# Mutating a nanobody against a HicA family toxin

The target is a type II toxin-antitoxin system HicA family toxin from Aquimarina sp. MAR_2010_214.

Target sequence: MKQEGIYSVAQLAAYLKSEAYHLTYRQGSNDAYYNPRNRQYIFIPIFHERLLSKEEIIELFTESKATDLPPELEYHRFTLYLHAR

Starting nanobody, numbered sequentially along the chain: QVQLQESGGGLVQAGGSLRLSCTVSGRTDITVAMGWFRQAAGKGREFVAAMGLRSGRTYHTDSVKGRFTISKDSAKNTMYLQMNSLKPEDTAVYYCAHALIFLPSDISGNFGNWGQGTQVTVSS

Co-folded model of the target and the binder:
Amino acid sequence: MKQEGIYSVAQLAAYLKSEAYHLTYRQGSNDAYYNPRNRQYIFIPIFHERLLSKEEIIELFTESKATDLPPELEYHRFTLYLHAR
Amino acid sequence: QVQLQESGGGLVQAGGSLRLSCTVSGRTDITVAMGWFRQAAGKGREFVAAMGLRSGRTYHTDSVKGRFTISKDSAKNTMYLQMNSLKPEDTAVYYCAHALIFLPSDISGNFGNWGQGTQVTVSS
């Protein structure tokens, strides 16, 4: 059973890849993911075992210019992706 | 690349006020947060305040809560730190910093780039 509201950076990276994002480069302690379909970037931490709360994932979506979806909806899509696997 | 320029430091009496400015230039399209750090002589750099640029959410270290206010002027790519009720313990070099991610659980850890610094000296 997956722990609700706490997910790893690795899980977030997998979701981004499923949404057409590609890891392109590293800057500092962050990896840049680029989506050629919408030409947007989102940065996530490089340490894949790092755990992120629901609020932190929503904050990443909120501060990113990478998506036109409301951050809460993007979070919902992320959790659906993980639970359907 | 992102360039950061702090200004507004100086000498002030205890109880006084200063406003620091940080002007951001270069590649600002990927910056998601801005913050202030300070370093007193002989000590490590410490977190002071930070702000998410899209959310407007702010965070302040406990010792400055109620006295310092972080803000921004998006039209000028400028961030401010309004410092009121200054104490001698606030004496430090103040650094502006930017971040590509903004995670509430480790706010100070989001920042790795900062400017040259501006000296703030608070006398009794």

All structures and binding outcomes here come from computational predictions of the complex, not from measurements.

## Round 1: G52F, R54S and S55K

With G52F, R54S and S55K in CDR2, the nanobody is predicted to bind far worse than the starting design. Originally, G52 grazes target E63, S55 hydrogen bonds to it, and R54 lies along target E63, S64 and K65. The variant has no reliable docked structure, so the loss cannot be traced to one mutation. The starting design remains the current lead.

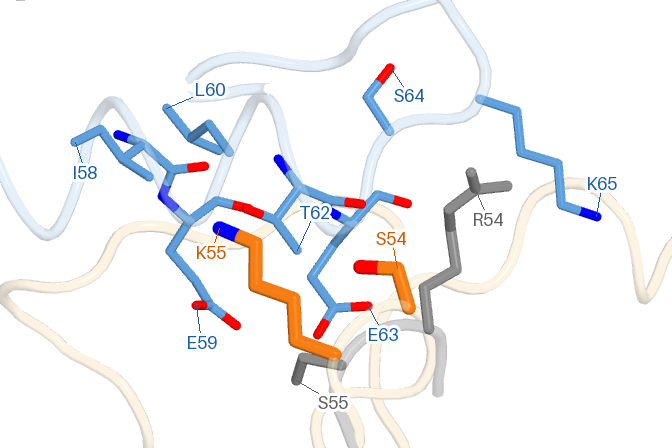
R54S and S55K are overlaid on the earlier pose near target T62, E63, S64 and K65, with old side chains gray, new ones orange and target residues blue. Here and below, any dashes link polar atoms that lie close in one sampled model; the discussion ignores those that don't recur across predictions.

## Round 2: P104R

The CDR3 mutation P104R is predicted to bind far better. Proline rests against E56 and E59 on a target helix. Arginine keeps those contacts, reaches E55, and forms a salt bridge and a backbone hydrogen bond with E59. Binder S105 also gains a hydrogen bond to target R50. A long, positive side chain probably suits this acidic surface, and unlike proline it has a backbone NH to donate. This variant becomes the current lead.

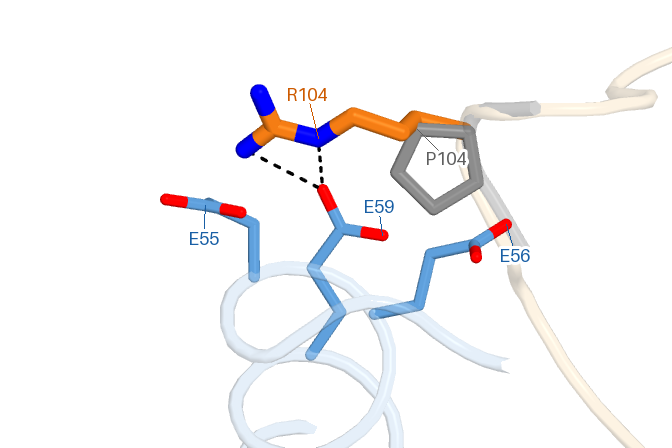
P104R is shown with target E55, E56 and E59.

## Round 3: G52H

Placing G52H in CDR2 gives a design predicted to bind worse. Where glycine only brushes target E63, histidine packs against it and forms a hydrogen bond. Binder R54 and R104 gain salt bridges too, but R54 and S55 lose their backbone hydrogen bonds to E63. The added bulk may disturb a close fit worth more than the new contacts. G52 stays.

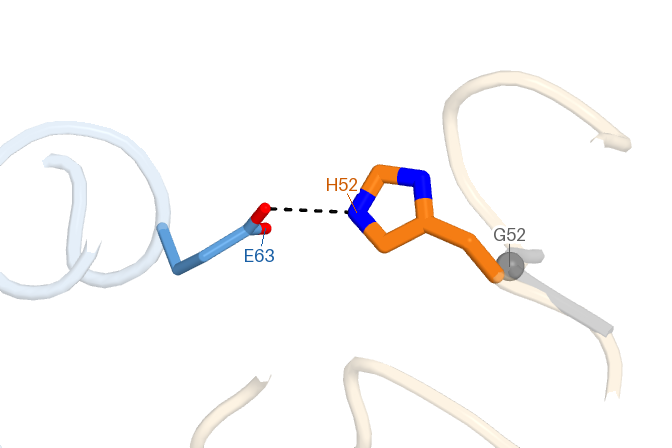
G52H is shown beside target E63, with the old binder overlaid on the new pose.

## Round 4: R54D, R104K and S105R

Predicted binding is far worse when R54D in CDR2 joins R104K and S105R in CDR3. No trustworthy pose emerges. Aspartate would put negative charge near target E63, lysine would alter the salt bridge to target E59, and arginine would replace a serine that hydrogen bonds to target R50 and E56. Any of these could contribute, and none is kept.

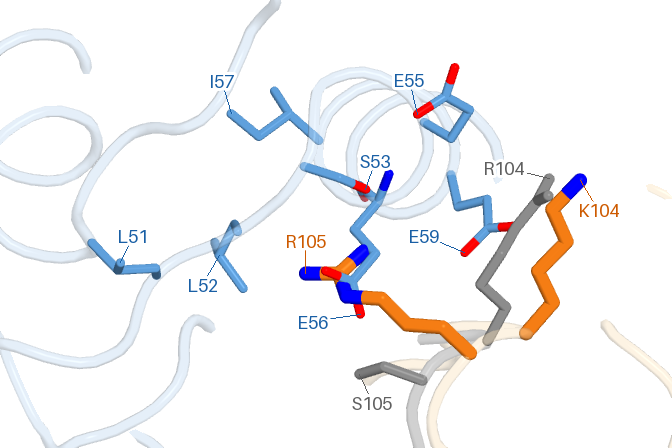
R104K and S105R are overlaid on the earlier pose near target L52, E55, E56 and E59.

## Round 5: R54G

R54G on its own is predicted to bind worse. Glycine preserves this CDR2 position's backbone hydrogen bond to target E63 but loses the packing against E63, S64 and K65. The long side chain thus appears useful for covering the end of the target helix, and the current lead retains it.

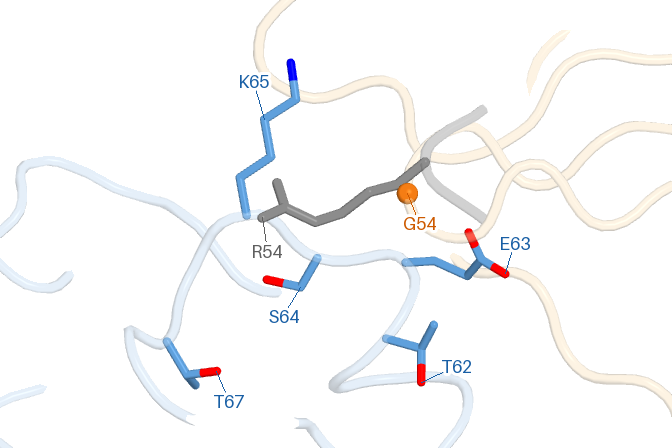
R54G is shown with target T62, E63, S64 and K65.

## Round 6: V32M

The model expects V32M, in CDR1, to bind far worse. Valine sits against target E63, and methionine extends to S64 as well. Meanwhile binder S105 loses its hydrogen bond to target R50 and its backbone bond to E56. A larger residue here may shift the nanobody enough to loosen CDR3, so V32 stays.

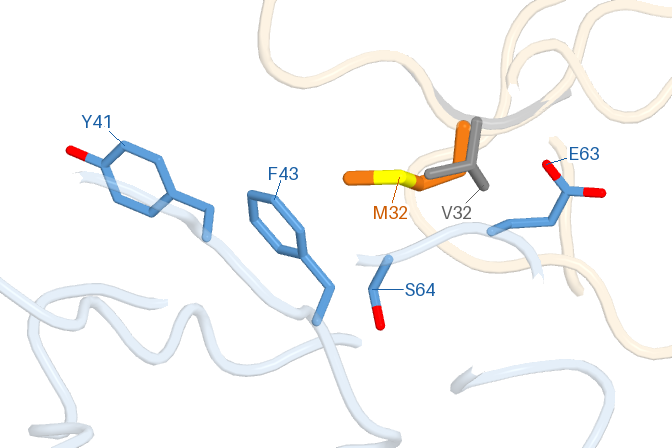
V32M is shown among target Y41, F43, E63 and S64.

## Round 7: I30V, S55H and Y59R

Combining I30V in CDR1 with S55H and Y59R in CDR2 yields far worse predicted binding. In the current lead, I30 packs against target Y41 and F43, S55 bonds to target E63, and Y59 only skims target E59. The variant cannot be placed with confidence, leaving the individual effects unresolved, and it is discarded.

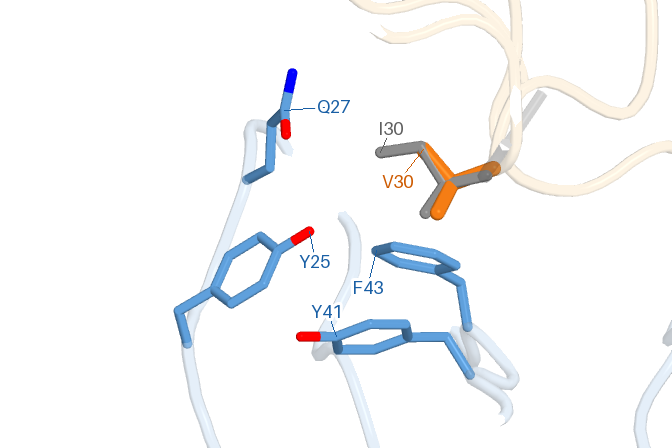
I30V is shown near target Y25, Q27, Y41 and F43.

## Round 8: M34L and G112Q

The pair M34L and G112Q is predicted to bind better. Position 34 in CDR1 has no persistent target contact as either residue. In CDR3, glutamine brings position 112 into faint contact with target Q27 through N30. These contacts explain little, and an effect on the nanobody's own shape is possible. Both mutations enter the current lead.

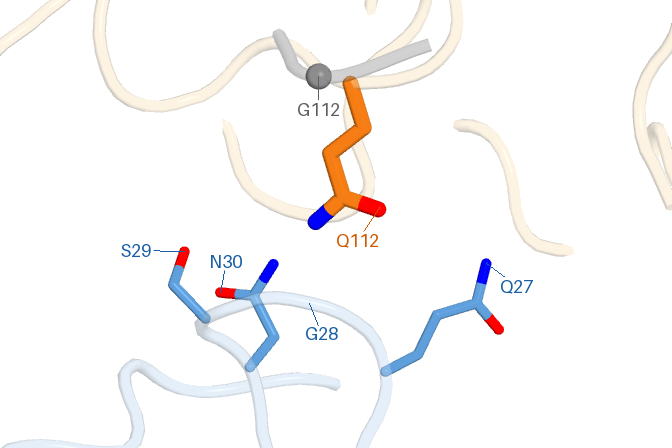
G112Q is shown beside target Q27, G28, S29 and N30.

## Round 9: I101V and S108E

I101V and S108E, both in CDR3, leave predicted binding about the same. Valine keeps isoleucine's packing on target N30, F43 and P45 and adds I44, while position 108 stays out of steady contact. Binder L53 and N110 gain hydrogen bonds, but binder F102 loses contact with target E63. The site seems to accept either branched side chain. The current lead is unchanged.

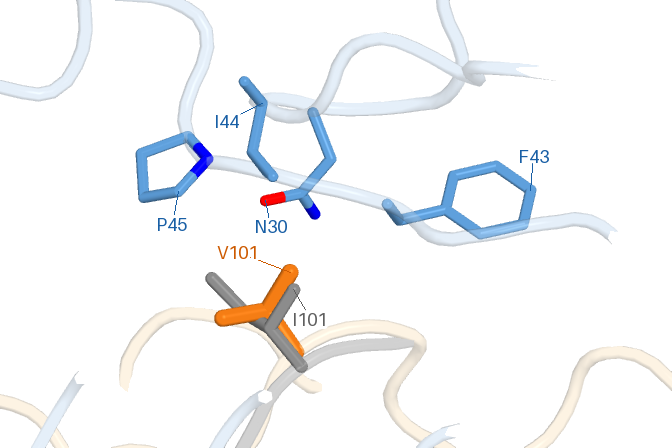
I101V is shown against target N30, F43, I44 and P45.

## Round 10: S55R and R57H

A CDR2 bearing S55R and R57H is predicted to bind far worse. Arginine at 55 trades serine's hydrogen bonds to target E63 for packing on T62 and P71. Histidine at 57, shorter and mostly uncharged, loses arginine's salt bridges to target E59 and E63. Binder R104 and S105 also shed contacts. Either mutation could weaken the hold on the acidic helix, and both are dropped.

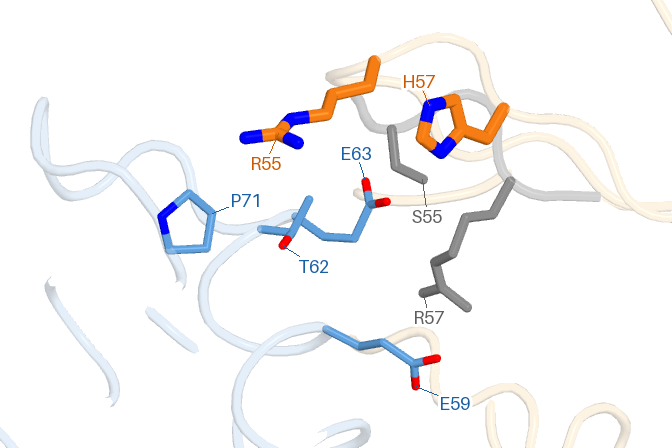
S55R and R57H are shown with target E59, T62, E63 and P71.

## Round 11: I101N and L103I

Together, the CDR3 mutations I101N and L103I are expected to bind worse. Asparagine hydrogen bonds to target N30 and touches L60, but gives up the packing on F43 and P45. Isoleucine at 103 keeps target E56 and adds L60, and binder D106 gains a salt bridge to target R50. Lost nonpolar packing at 101 is a plausible cause, though the pair is not separated. Neither is kept.

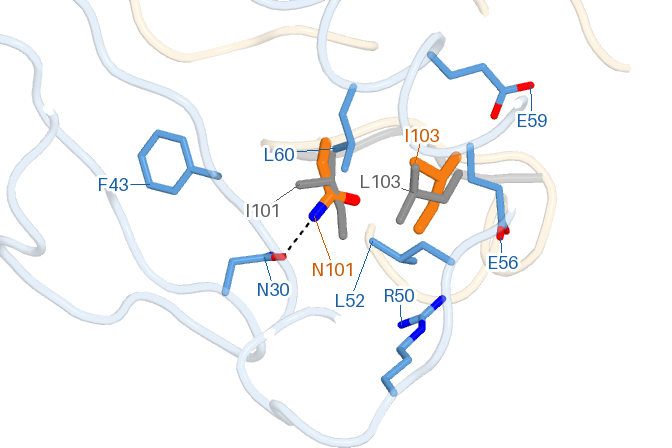
I101N and L103I are shown with target N30, F43, E56 and L60.

## Round 12: T31V, I101V and N110Q

The variant with T31V in CDR1 and I101V and N110Q in CDR3 is predicted to bind better. Positions 31 and 110 make no lasting target contact before or after. V101 again adds target I44 to its packing, and binder F102 again leaves target E63. Because the same changes at 101 and 102 bring no gain in round 9, the contacts do not explain the improvement. All three mutations join the current lead.

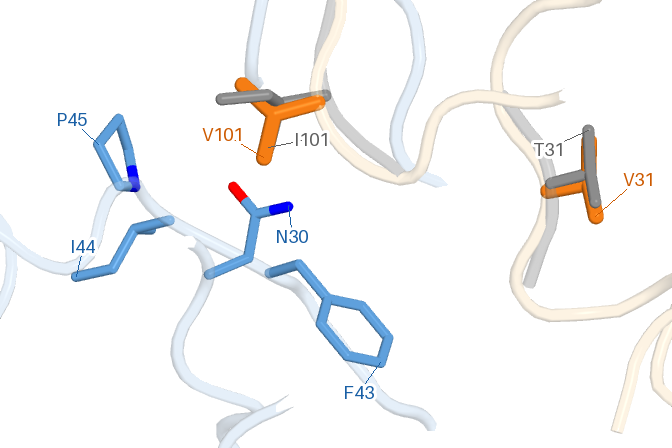
T31V and I101V are shown with target N30, F43, I44 and P45.

## Round 13: I30R and S55G

With I30R in CDR1 and S55G in CDR2, the prediction is for worse binding. Arginine retains the packing on target Y41 and F43 and adds a hydrogen bond to Y25. Glycine keeps the backbone bond to target E63 but lacks serine's hydroxyl bond. Binder R54 also swaps its bonds to the target backbone at T62 and S64 for one at E63. The CDR2 losses may outweigh gains elsewhere, and the pair is set aside.

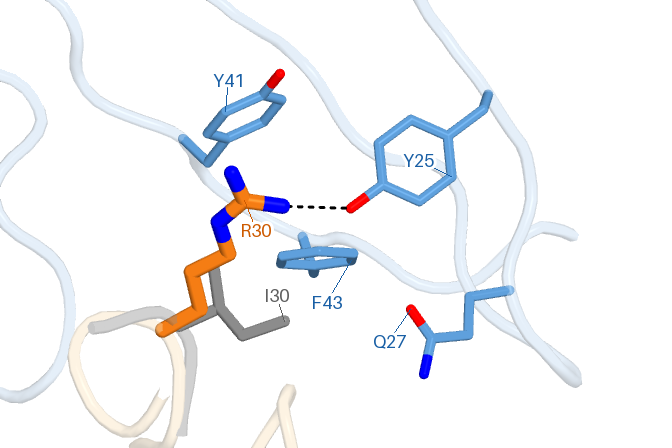
I30R is shown with target Y25, Q27, Y41 and F43.

## Round 14: D29P

D29P, in CDR1, is predicted to bind worse. Aspartate makes only glancing contact with target K65, and proline makes no steady contact. The cause might be a lost weak charge attraction or a constrained loop backbone, but the contacts cannot settle this. D29 remains.

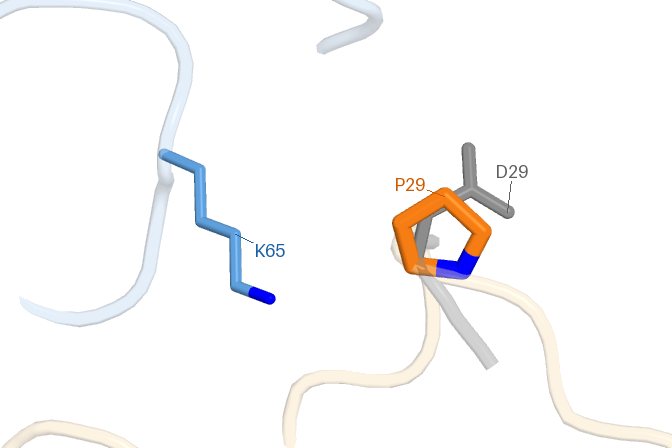
D29P is shown near target K65.

## Round 15: S55N

Introducing S55N gives far worse predicted binding. Like serine, asparagine bonds to target E63 through both backbone and side chain. Its CDR2 neighbor R54, however, loses its own backbone bond to E63, trades bonds to the target backbone at T62 and S64 for one at E63, and ends up close to the like-charged target K65. Serine probably fits in a way that keeps R54 positioned, and it is retained.

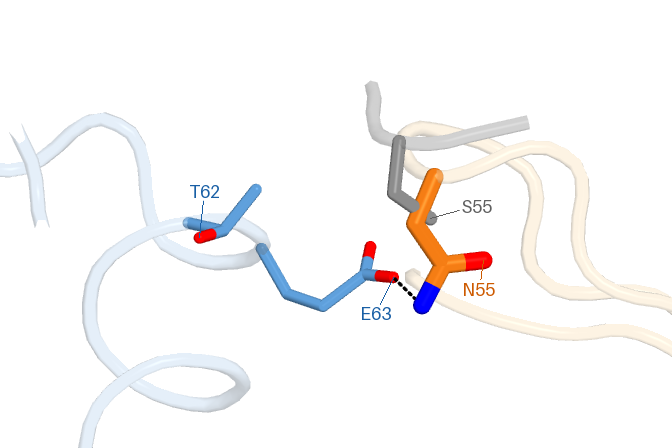
S55N is shown beside target T62 and E63.

## Round 16: L103W and R104Y

The CDR3 carrying L103W and R104Y is predicted to bind far worse, with no dependable pose. Tryptophan could crowd the spot where leucine meets target E56 and L60, and tyrosine cannot reproduce arginine's salt bridge to target E59. Their separate effects are unknown, and the current lead stands.

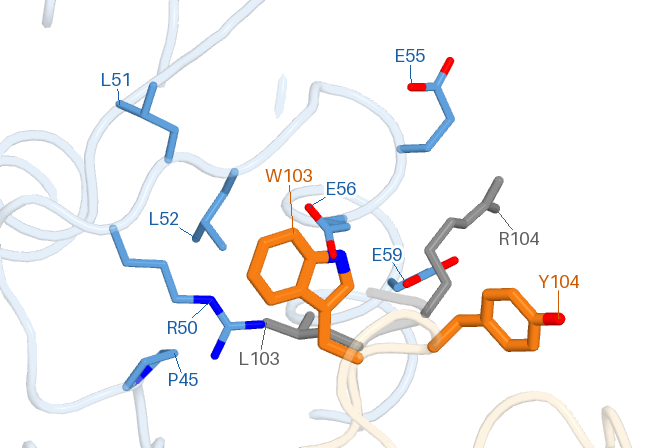
L103W and R104Y are overlaid on the earlier pose near target P45, L52, E55, E56 and E59.

## Round 17: V32L, V101G and Q112D

For V32L in CDR1 with V101G and Q112D in CDR3, the model predicts far worse binding. It finds no convincing pose, so any explanation is tentative. Leucine adds bulk beside target E63, glycine removes the side chain that covers target F43, I44 and P45, and aspartate puts a charge near target Q27 and N30. None is adopted.

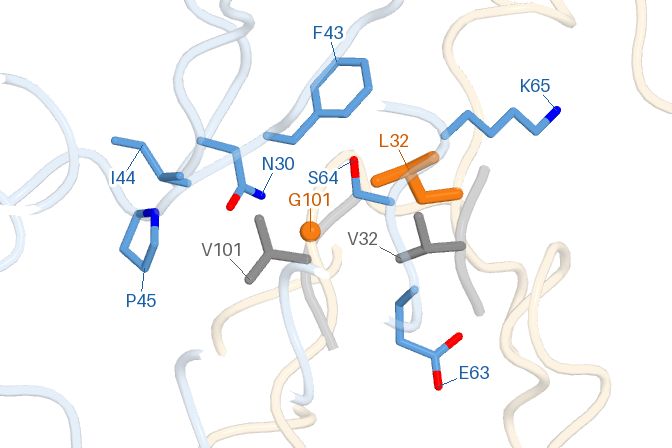
V32L and V101G are shown near target N30, F43, I44, P45, E63 and S64.

## The resulting design

The best design is the one from round 12, carrying T31V, M34L, I101V, P104R, N110Q and G112Q. It has a confidently modelled interface and is predicted to bind far better than the starting nanobody.

Final sequence: QVQLQESGGGLVQAGGSLRLSCTVSGRTDIVVALGWFRQAAGKGREFVAAMGLRSGRTYHTDSVKGRFTISKDSAKNTMYLQMNSLKPEDTAVYYCAHALVFLRSDISGQFQNWGQGTQVTVSS

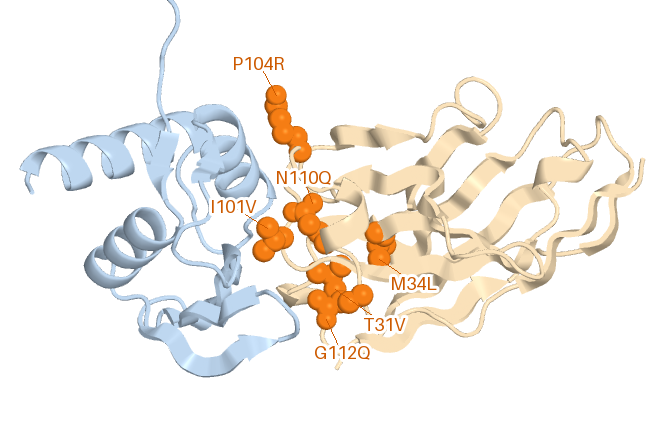
The final complex shows the target in pale blue and the binder in pale orange, with side chains that differ from the start as orange spheres.

## What this target wants from a binder

The predictions favor positive charge along the target's acidic helix. Binder R104 against E55, E56 and E59 is the best-supported gain, and binder R57 bridges E59 and E63. Nearby, binder L103 packs on target L60, and S105 hydrogen bonds to target R50 and E56.

Around target E63, they favor a close fit: glycine at binder 52, valine at 32, serine at 55, and arginine at 54 reaching along the end of the helix. On the target's strands around Y41, F43 and P45, they favor nonpolar residues, namely binder I30, L100 and valine or isoleucine at 101.

The changes to avoid, by these predictions, are added bulk at binder 32 or 52, replacement of S55, loss of the R54 side chain, proline at 29, and probably a polar residue or glycine at 101. A new hydrogen bond or salt bridge is a poor guide when it comes at the expense of the existing bonds to target E63.